# A nanobody against a Hyellaceae response regulator

The starting design was a 125-residue nanobody modelled against a two-component system response regulator from Hyellaceae, possibly a single domain of that protein. All structures and effects described here came from computation, not from experiment.

Target: MKNLLIVEDSFIDLNNFIPLFLRKGFNVLITRSGAEALRIIENSPPDIILLDVILPDISGFNVCQRLKQKAATKNIPVVICSIRKSEIEQFWGLKIGANAYLTKPVGQENLVNTIDRLVA

Starting nanobody: QVQLVESGGGSVQAGGSLRLSCAASGYTPGLSAMGWFRQAPGKEREGVAALDLDTGKTYYADSVKGRFTVSLDNAKNTVYLQMNSLKPEDTALYYCAAIQIWGGGGGGPSIILYWGQGTQVTVSA

Predicted structure:
């Protein structure tokens, strides 16, 4: 059973994501802040992270960069999924080490296929 | 470690131009991208323009395409943002950012993100 951490502060998106990944057999953990996400990851590293750029405390770009900077966490796949869809933000997200960048609204099949490919 | 210093901000009338500069200093080998972000009061920081230092490709927000140009002076490790046809909605604090990829040693490459202090751009109607 794979552990998925969802870092997302939107109730609508959480309500869509949680049942989807539970049906796919993931153990799903949730946090709504970037600082809490970093603390959770340090204490219990997940197998994959689904990460929004827009968080109430720090940018998801900063969360991703900090994970990719440290040996203990750099190999955990990070999927950014965000309403930030400009070409510059997609470029920037991948350049800081995200393994995929998906723009909202995201199709369920695309999201699941991306997660399955990276956690394999 | 890299330090980023922005300059060139100021006040200008709508339709005017400004050029922002971002000088990178310190240990700069491995700089892989540089770019400009902005934050207006009450709004979230958004990407404006970026340069991929490995390929030379440039990226722009839709709201600035055709008006803003990002460029690099390799000799000075300085990235410029030429801002033409400025509008009141371009008013914001503009930040330089840089990505450094430091490879080698065990564990593979590390990715480091740097931010400048910001420079204010104010565009009057």
């Amino acid at each position: 059973m794979k552990n998925l951490l969802i870092v997302e502060d939107s109730f609508i998106d959480l309500n869509n994501f949680i049942p989807l990944f539970l049906r796919k057999g993931f153990n799903v953990l949730i946090t709504r802040s970037g600082a809490e996400a970093l603390r959770i990851i340090e204490n219990s590293p997940p197998d994959i992270i689904l990460l929004d750029v827009i968080l109430p405390d720090i940018s998801g770009f900063n969360v991703c960069q900090r994970l990719k900077q440290k040996a203990a966490t750099k190999n955990i796949p990070v999927v950014i999924c965000s309403i930030r869809k400009s070409e510059i933000e997609q470029f920037w997200g991948l350049k800081i080490g995200a393994n995929a960048y998906l723009t909202k609204p995201v199709g369920q099949e695309n999201l699941v296929n991306t997660i399955d490919r990276l956690v394999a | 470690q890299v330090q980023l210093v922005e300059s060139g901000g100021g006040s200008v009338q709508a339709g005017g131009s400004l050029r922002l500069s971002c000088a990178a200093s310190g240990y700069t080998p491995g700089l892989s991208a540089m770019g400009w972000f902005r934050q207006a009061p009450g709004k979230e920081r958004e990407g404006v323009a970026a340069l991929d230092l490995d390929t030379g490709k440039t990226y722009y927000a839709d709201s600035v395409k055709g008006r803003f140009t990002v460029s690099l002076d390799n000799a000075k490790n300085t990235v410029y943002l030429q801002m033409n046809s400025l509008k009141p909605e371009d008013t914001a604090l503009y930040y330089c950012a840089a990505i450094q990829i430091w490879g080698g040693g065990g564990g593979g490459p590390s990715i480091i993100l740097y931010w400048g202090q910001g420079t204010q751009v104010t565009v009057s109607a």

Residues are numbered sequentially along each chain, without an antibody numbering scheme. The nanobody's three binding loops (CDR1 to CDR3) and part of its framework covered a helical patch formed by target Ile88, Phe91, Trp92 and Ile96. At its edges, binder Asp52 and Asp54 formed salt bridges with target Lys95, and binder Lys65 paired with target Glu87. The long, glycine-rich CDR3 reached target Gln65, Gln69 and Lys74.

Each variant was built on the best design so far, the current lead, and compared with it. All mutations were in the binder.

## CDR2 and the far end of CDR3

The first variant, D52W, was predicted to weaken binding severely. Asp52 had lain against target Phe91 while pairing with Lys95, and with tryptophan there no reliable pose emerged. The large, uncharged ring could not form the salt bridge and may also have crowded the site.

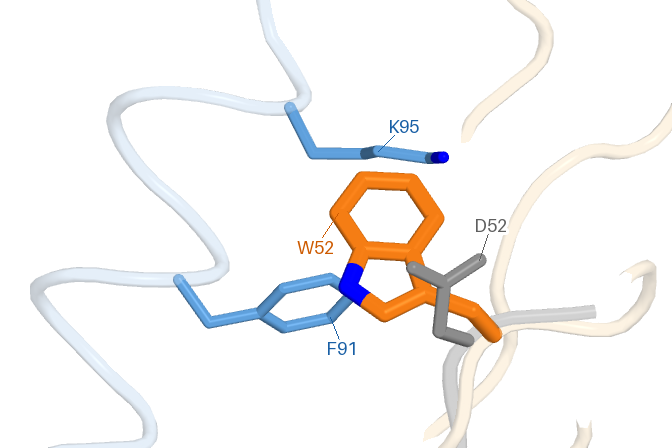
D52W, laid onto the earlier design's pose near target Phe91 and Lys95, with the old side chain gray, the new one orange and target residues blue. In every panel, a dashed line is a polar contact in that particular model; only those that persist from model to model count as bonds in the text.

Together, I112T and L113T were predicted to be beneficial, and this variant became the current lead. Ile112 had only grazed target Gln65, whereas Thr112 packed against Gln69. Thr113 kept the leucine's contact with Gln65 but no longer reached Trp92. Small polar side chains may suit these glutamines, although neither mutation was tested alone. The gain came despite the loss of framework hydrogen bonds to target Arg84 and Glu89.

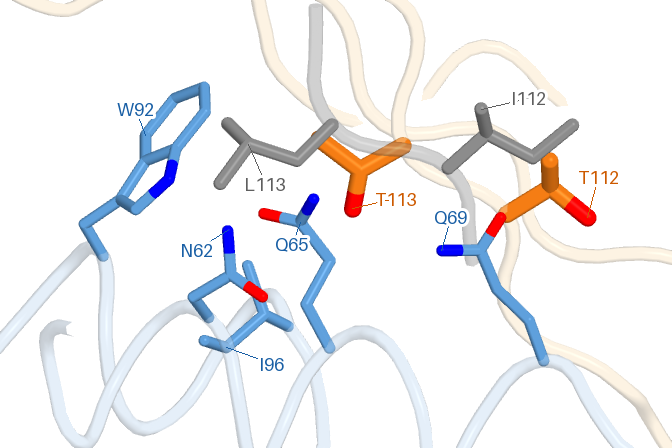
I112T and L113T near target Gln65, Gln69 and Trp92.

Y59K with P109Q was predicted to weaken binding. Tyr59 had covered target Glu87, Ile88 and Phe91; lysine missed Ile88, and binder Ala50 lost contact with Ile88 and Trp92. Position 109 skimmed target Lys74 before and after. Losing the broad aromatic ring plausibly loosened the hydrophobic packing.

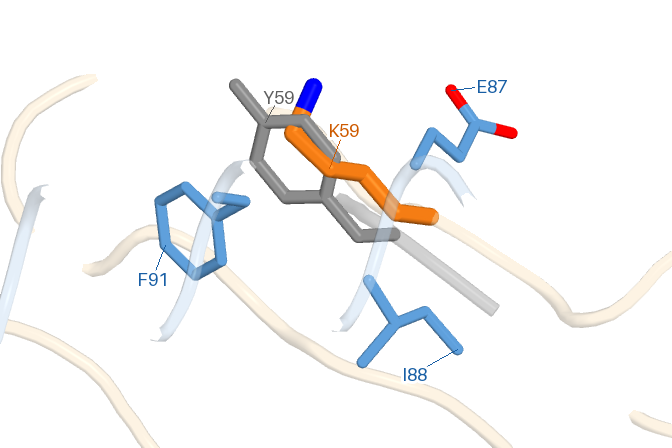
Y59K beside target Glu87, Ile88 and Phe91.

The predicted effect of G107S and T112F was neutral, so the current lead stood. Ser107 kept the glycine's backbone hydrogen bond to target Lys74, and Phe112 rested on Gln69 as threonine had. Position 112 therefore did not seem to require a small or polar residue.

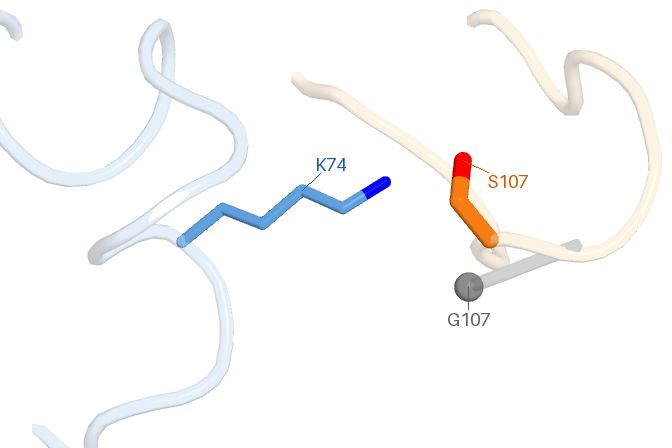
G107S beside target Lys74.

Combining W102R with S110I was predicted to strengthen binding, and both were carried forward. Ser110 had hydrogen-bonded to target Lys74. Isoleucine instead packed against Gln69 and Lys74, whose side chains offer methylene groups beneath their polar tips, and binder Ile111 gained backbone-to-backbone hydrogen bonds with target Lys68 and Gln69. Better seating of the loop is a likely explanation, but position 102, which made no persistent contact as either residue, may have contributed indirectly.

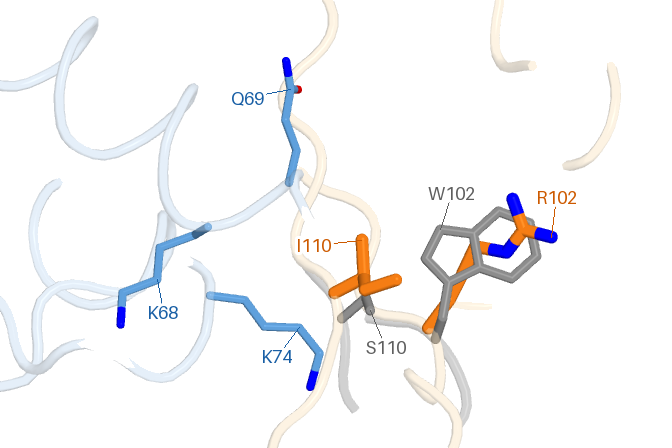
S110I and W102R, with target Lys68, Gln69 and Lys74.

## The aromatic patch and the CDR3 loop

G35A with D52F was predicted to be strongly deleterious. Gly35 had lightly touched target Trp92, and Asp52 had contacted Phe91 and Lys95, but the variant could not be placed with confidence. The result resembled that of D52W, again suggesting that an aromatic ring fitted poorly at 52. The effect of Ala35 could not be separated.

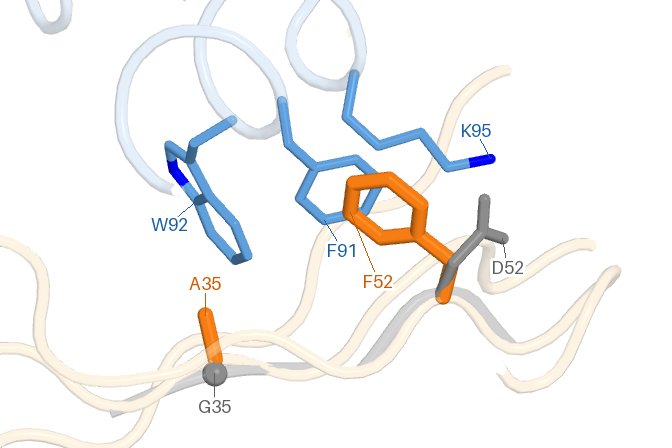
D52F and G35A, laid onto the earlier design's pose near target Phe91, Trp92 and Lys95.

Weaker binding was predicted for I110V with I111V. Val110 still met target Gln69 and Lys74, while Val111 retained the backbone hydrogen bonds and the contact with Ile96. The contacts alone did not explain the decline, though valine is one carbon smaller than isoleucine and may have filled these sites less completely.

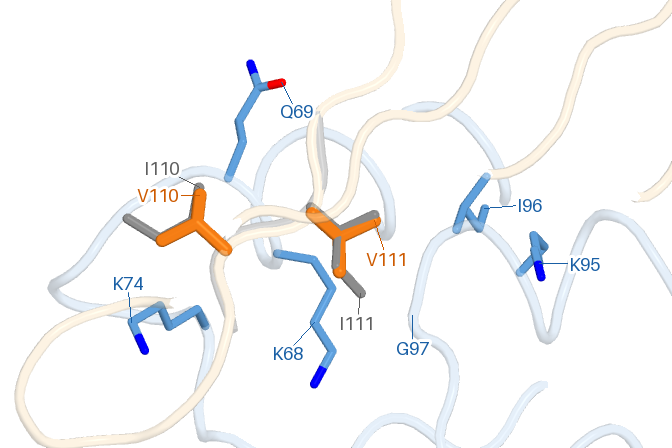
I110V and I111V near target Lys68, Gln69, Lys74 and Ile96.

The pair G104S and I111M was predicted to weaken binding greatly. Met111 packed against target Lys95 and Ile96 but lacked the isoleucine's backbone hydrogen bonds to Lys68 and Gln69. Position 104 lost its slight contact with Lys74, and binder Gly108 and Ile110 also let go of that residue. Either the longer, unbranched methionine or the loss of a flexible glycine could have displaced the loop.

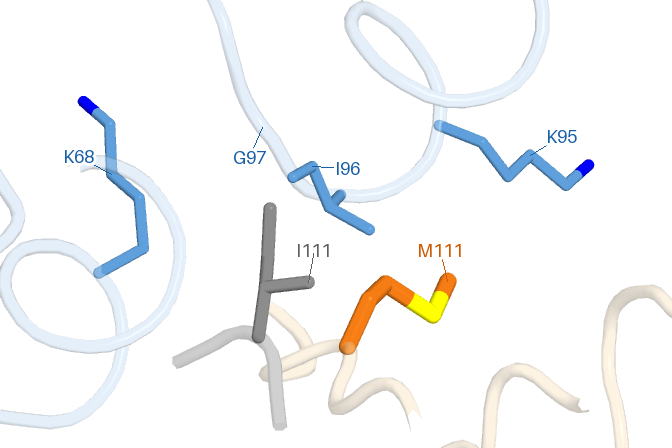
I111M among target Lys68, Lys95 and Ile96.

G108N was predicted to leave binding essentially unchanged and was not kept. Asparagine preserved the glycine's backbone hydrogen bonds to target Lys74 and Asn75, adding side-chain hydrogen bonding and packing with Asn75. Such additions may bring little on an exposed loop, where water competes for polar groups.

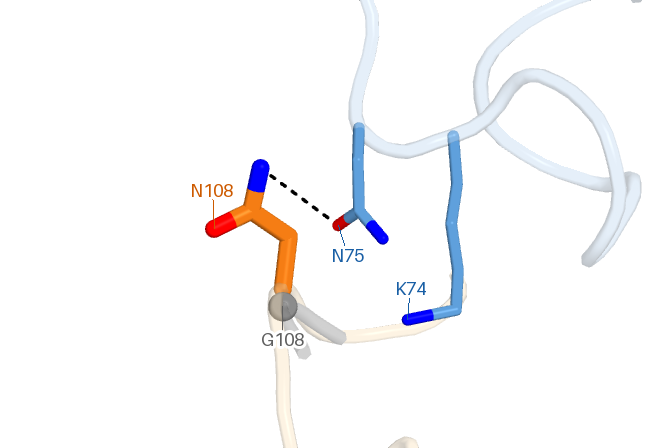
G108N beside target Lys74 and Asn75.

For I99L with G106Y, the prediction was strongly deleterious. Leu99 touched target Trp92, Lys95 and Ile96, as isoleucine had. Tyr106, however, lost the glycine's backbone hydrogen bond to Lys74 and found no lasting partner. Binder Gly108 also lost its bond to Lys74, and Ile110 left Gln69. The bulky tyrosine may have distorted the loop, although leucine's different shape could also have mattered.

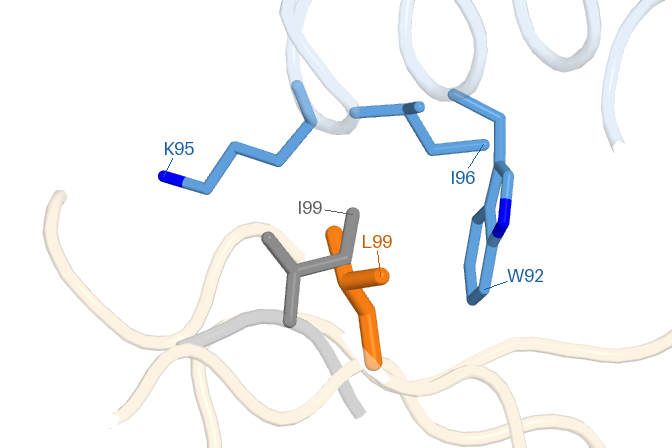
I99L against target Trp92, Lys95 and Ile96.

## Around target Lys95 and Lys74

S32T and D54L were predicted to be neutral together, and neither was retained. The hydrogen bond from Ser32 and the salt bridge from Asp54, both to target Lys95, gave way to glancing contacts. These interactions appeared dispensable, perhaps because Asp52 remained available to balance the lysine's charge.

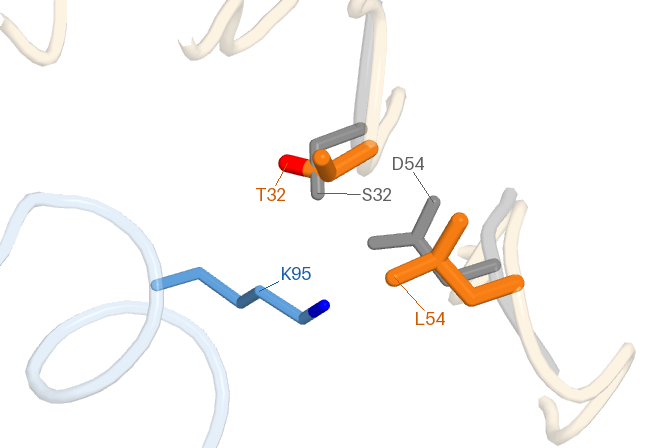
S32T and D54L near target Lys95.

The single mutation I101R was predicted to strengthen binding and gave a new current lead. Neither isoleucine nor arginine made persistent contact with the target, and binder Ser32 lost its hydrogen bond to Lys95, so the contacts did not account for the gain. An effect on the conformation or solvation of CDR3 was possible.

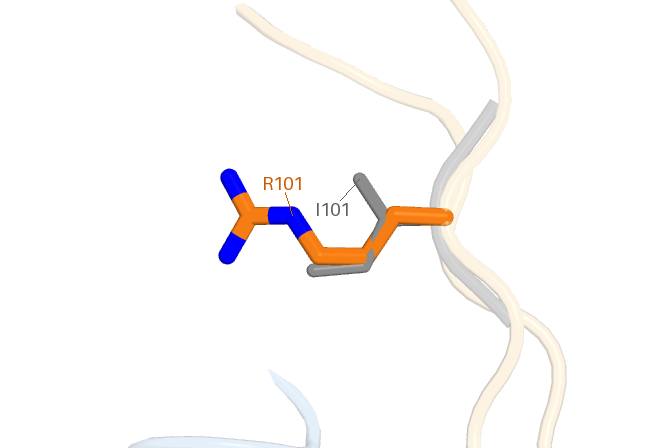
I101R, with no target residue close enough to be drawn.

A variant carrying I111T and T113L was predicted to be deleterious. Thr111 still bonded to the target backbone and touched Ile96, but offered less hydrophobic surface. Restoring leucine at 113 preserved packing on target Gln65 while removing the hydrogen bond that threonine made to it in the current lead. In addition, binder Ala97 left Trp92, and Arg101 came near the like-charged Lys95. Any of these changes could have contributed.

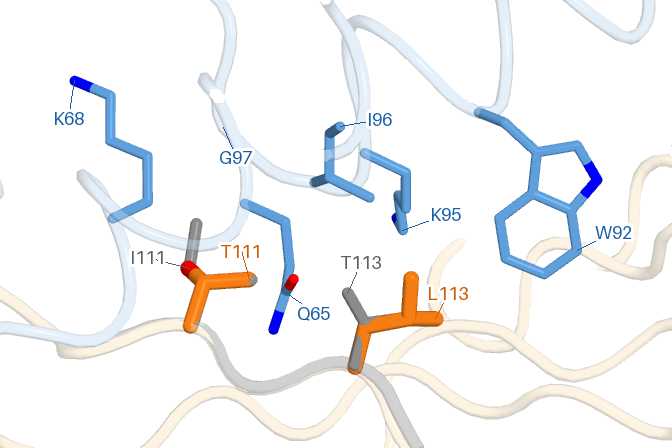
I111T and T113L near target Gln65, Lys68, Trp92 and Ile96.

T55D with G107S made no appreciable difference to predicted binding, and the current lead was kept. Position 55 had no stable target contact as either residue, and position 107 only brushed target Lys74 and Asn75. Although binder Gly106 lost its backbone bond to Lys74, serine again seemed tolerated at 107.

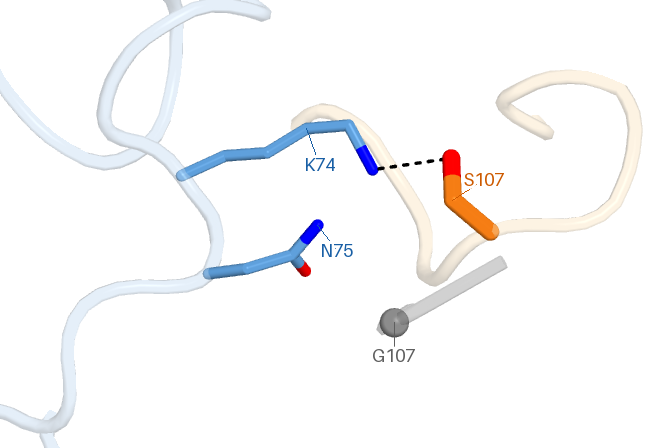
G107S near target Lys74 and Asn75.

G108W with P109E was predicted to weaken binding sharply. Trp108 leaned on target Asn75 but lost the glycine's backbone hydrogen bond to Lys74, and the bond from binder Gly106 disappeared too. Pro109 had grazed Lys68 and Lys74; glutamate only grazed Lys74, forming no salt bridge. Since asparagine had been tolerated at 108, tryptophan's bulk or the replacement of the rigid proline was a likelier cause than the loss of glycine itself.

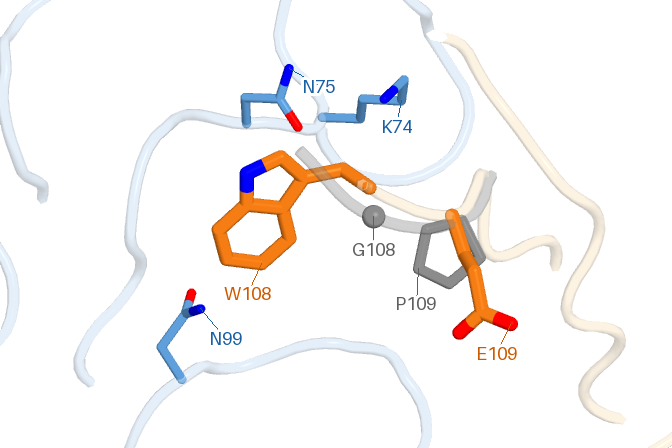
G108W and P109E near target Lys74 and Asn75.

## What the target favors in a binder

The best design overall carried I101R, W102R, S110I, I112T and L113T. Its interface was modelled with confidence, and it was predicted to bind much more strongly than the starting nanobody.

Final nanobody: QVQLVESGGGSVQAGGSLRLSCAASGYTPGLSAMGWFRQAPGKEREGVAALDLDTGKTYYADSVKGRFTVSLDNAKNTVYLQMNSLKPEDTALYYCAAIQRRGGGGGGPIITTYWGQGTQVTVSA

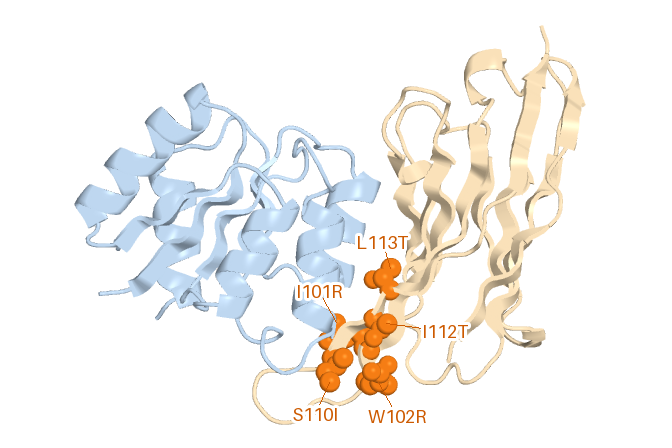
The whole final complex, with the target pale blue, the binder pale orange and side chains that differ from the start shown as orange spheres.

The predictions favored close coverage of target Ile88, Phe91, Trp92 and Ile96, supplied by binder Ala33, Phe37, Ala50, Tyr59, Ala97 and Ile99, though several of these were never varied. Beside this patch, they favored the small, acidic Asp52 facing target Lys95, while the salt bridge from Asp54 seemed optional.

In CDR3, the preferred arrangement had isoleucine at 110 against target Gln69 and Lys74, isoleucine at 111 against Ile96 with its backbone bonded to Lys68, and threonine at 113 hydrogen-bonded to Gln65. Glycine at 106 and glycine or asparagine at 108 allowed backbone bonding to Lys74. Positions 107 and 112 appeared more permissive, and arginine was favored at 101 without any steady contact.

The predictions argued against aromatic residues at 52. With less certainty, because the mutations came in pairs, they also argued against lysine at 59, bulky rings at 106 or 108, and smaller or unbranched replacements for Ile111.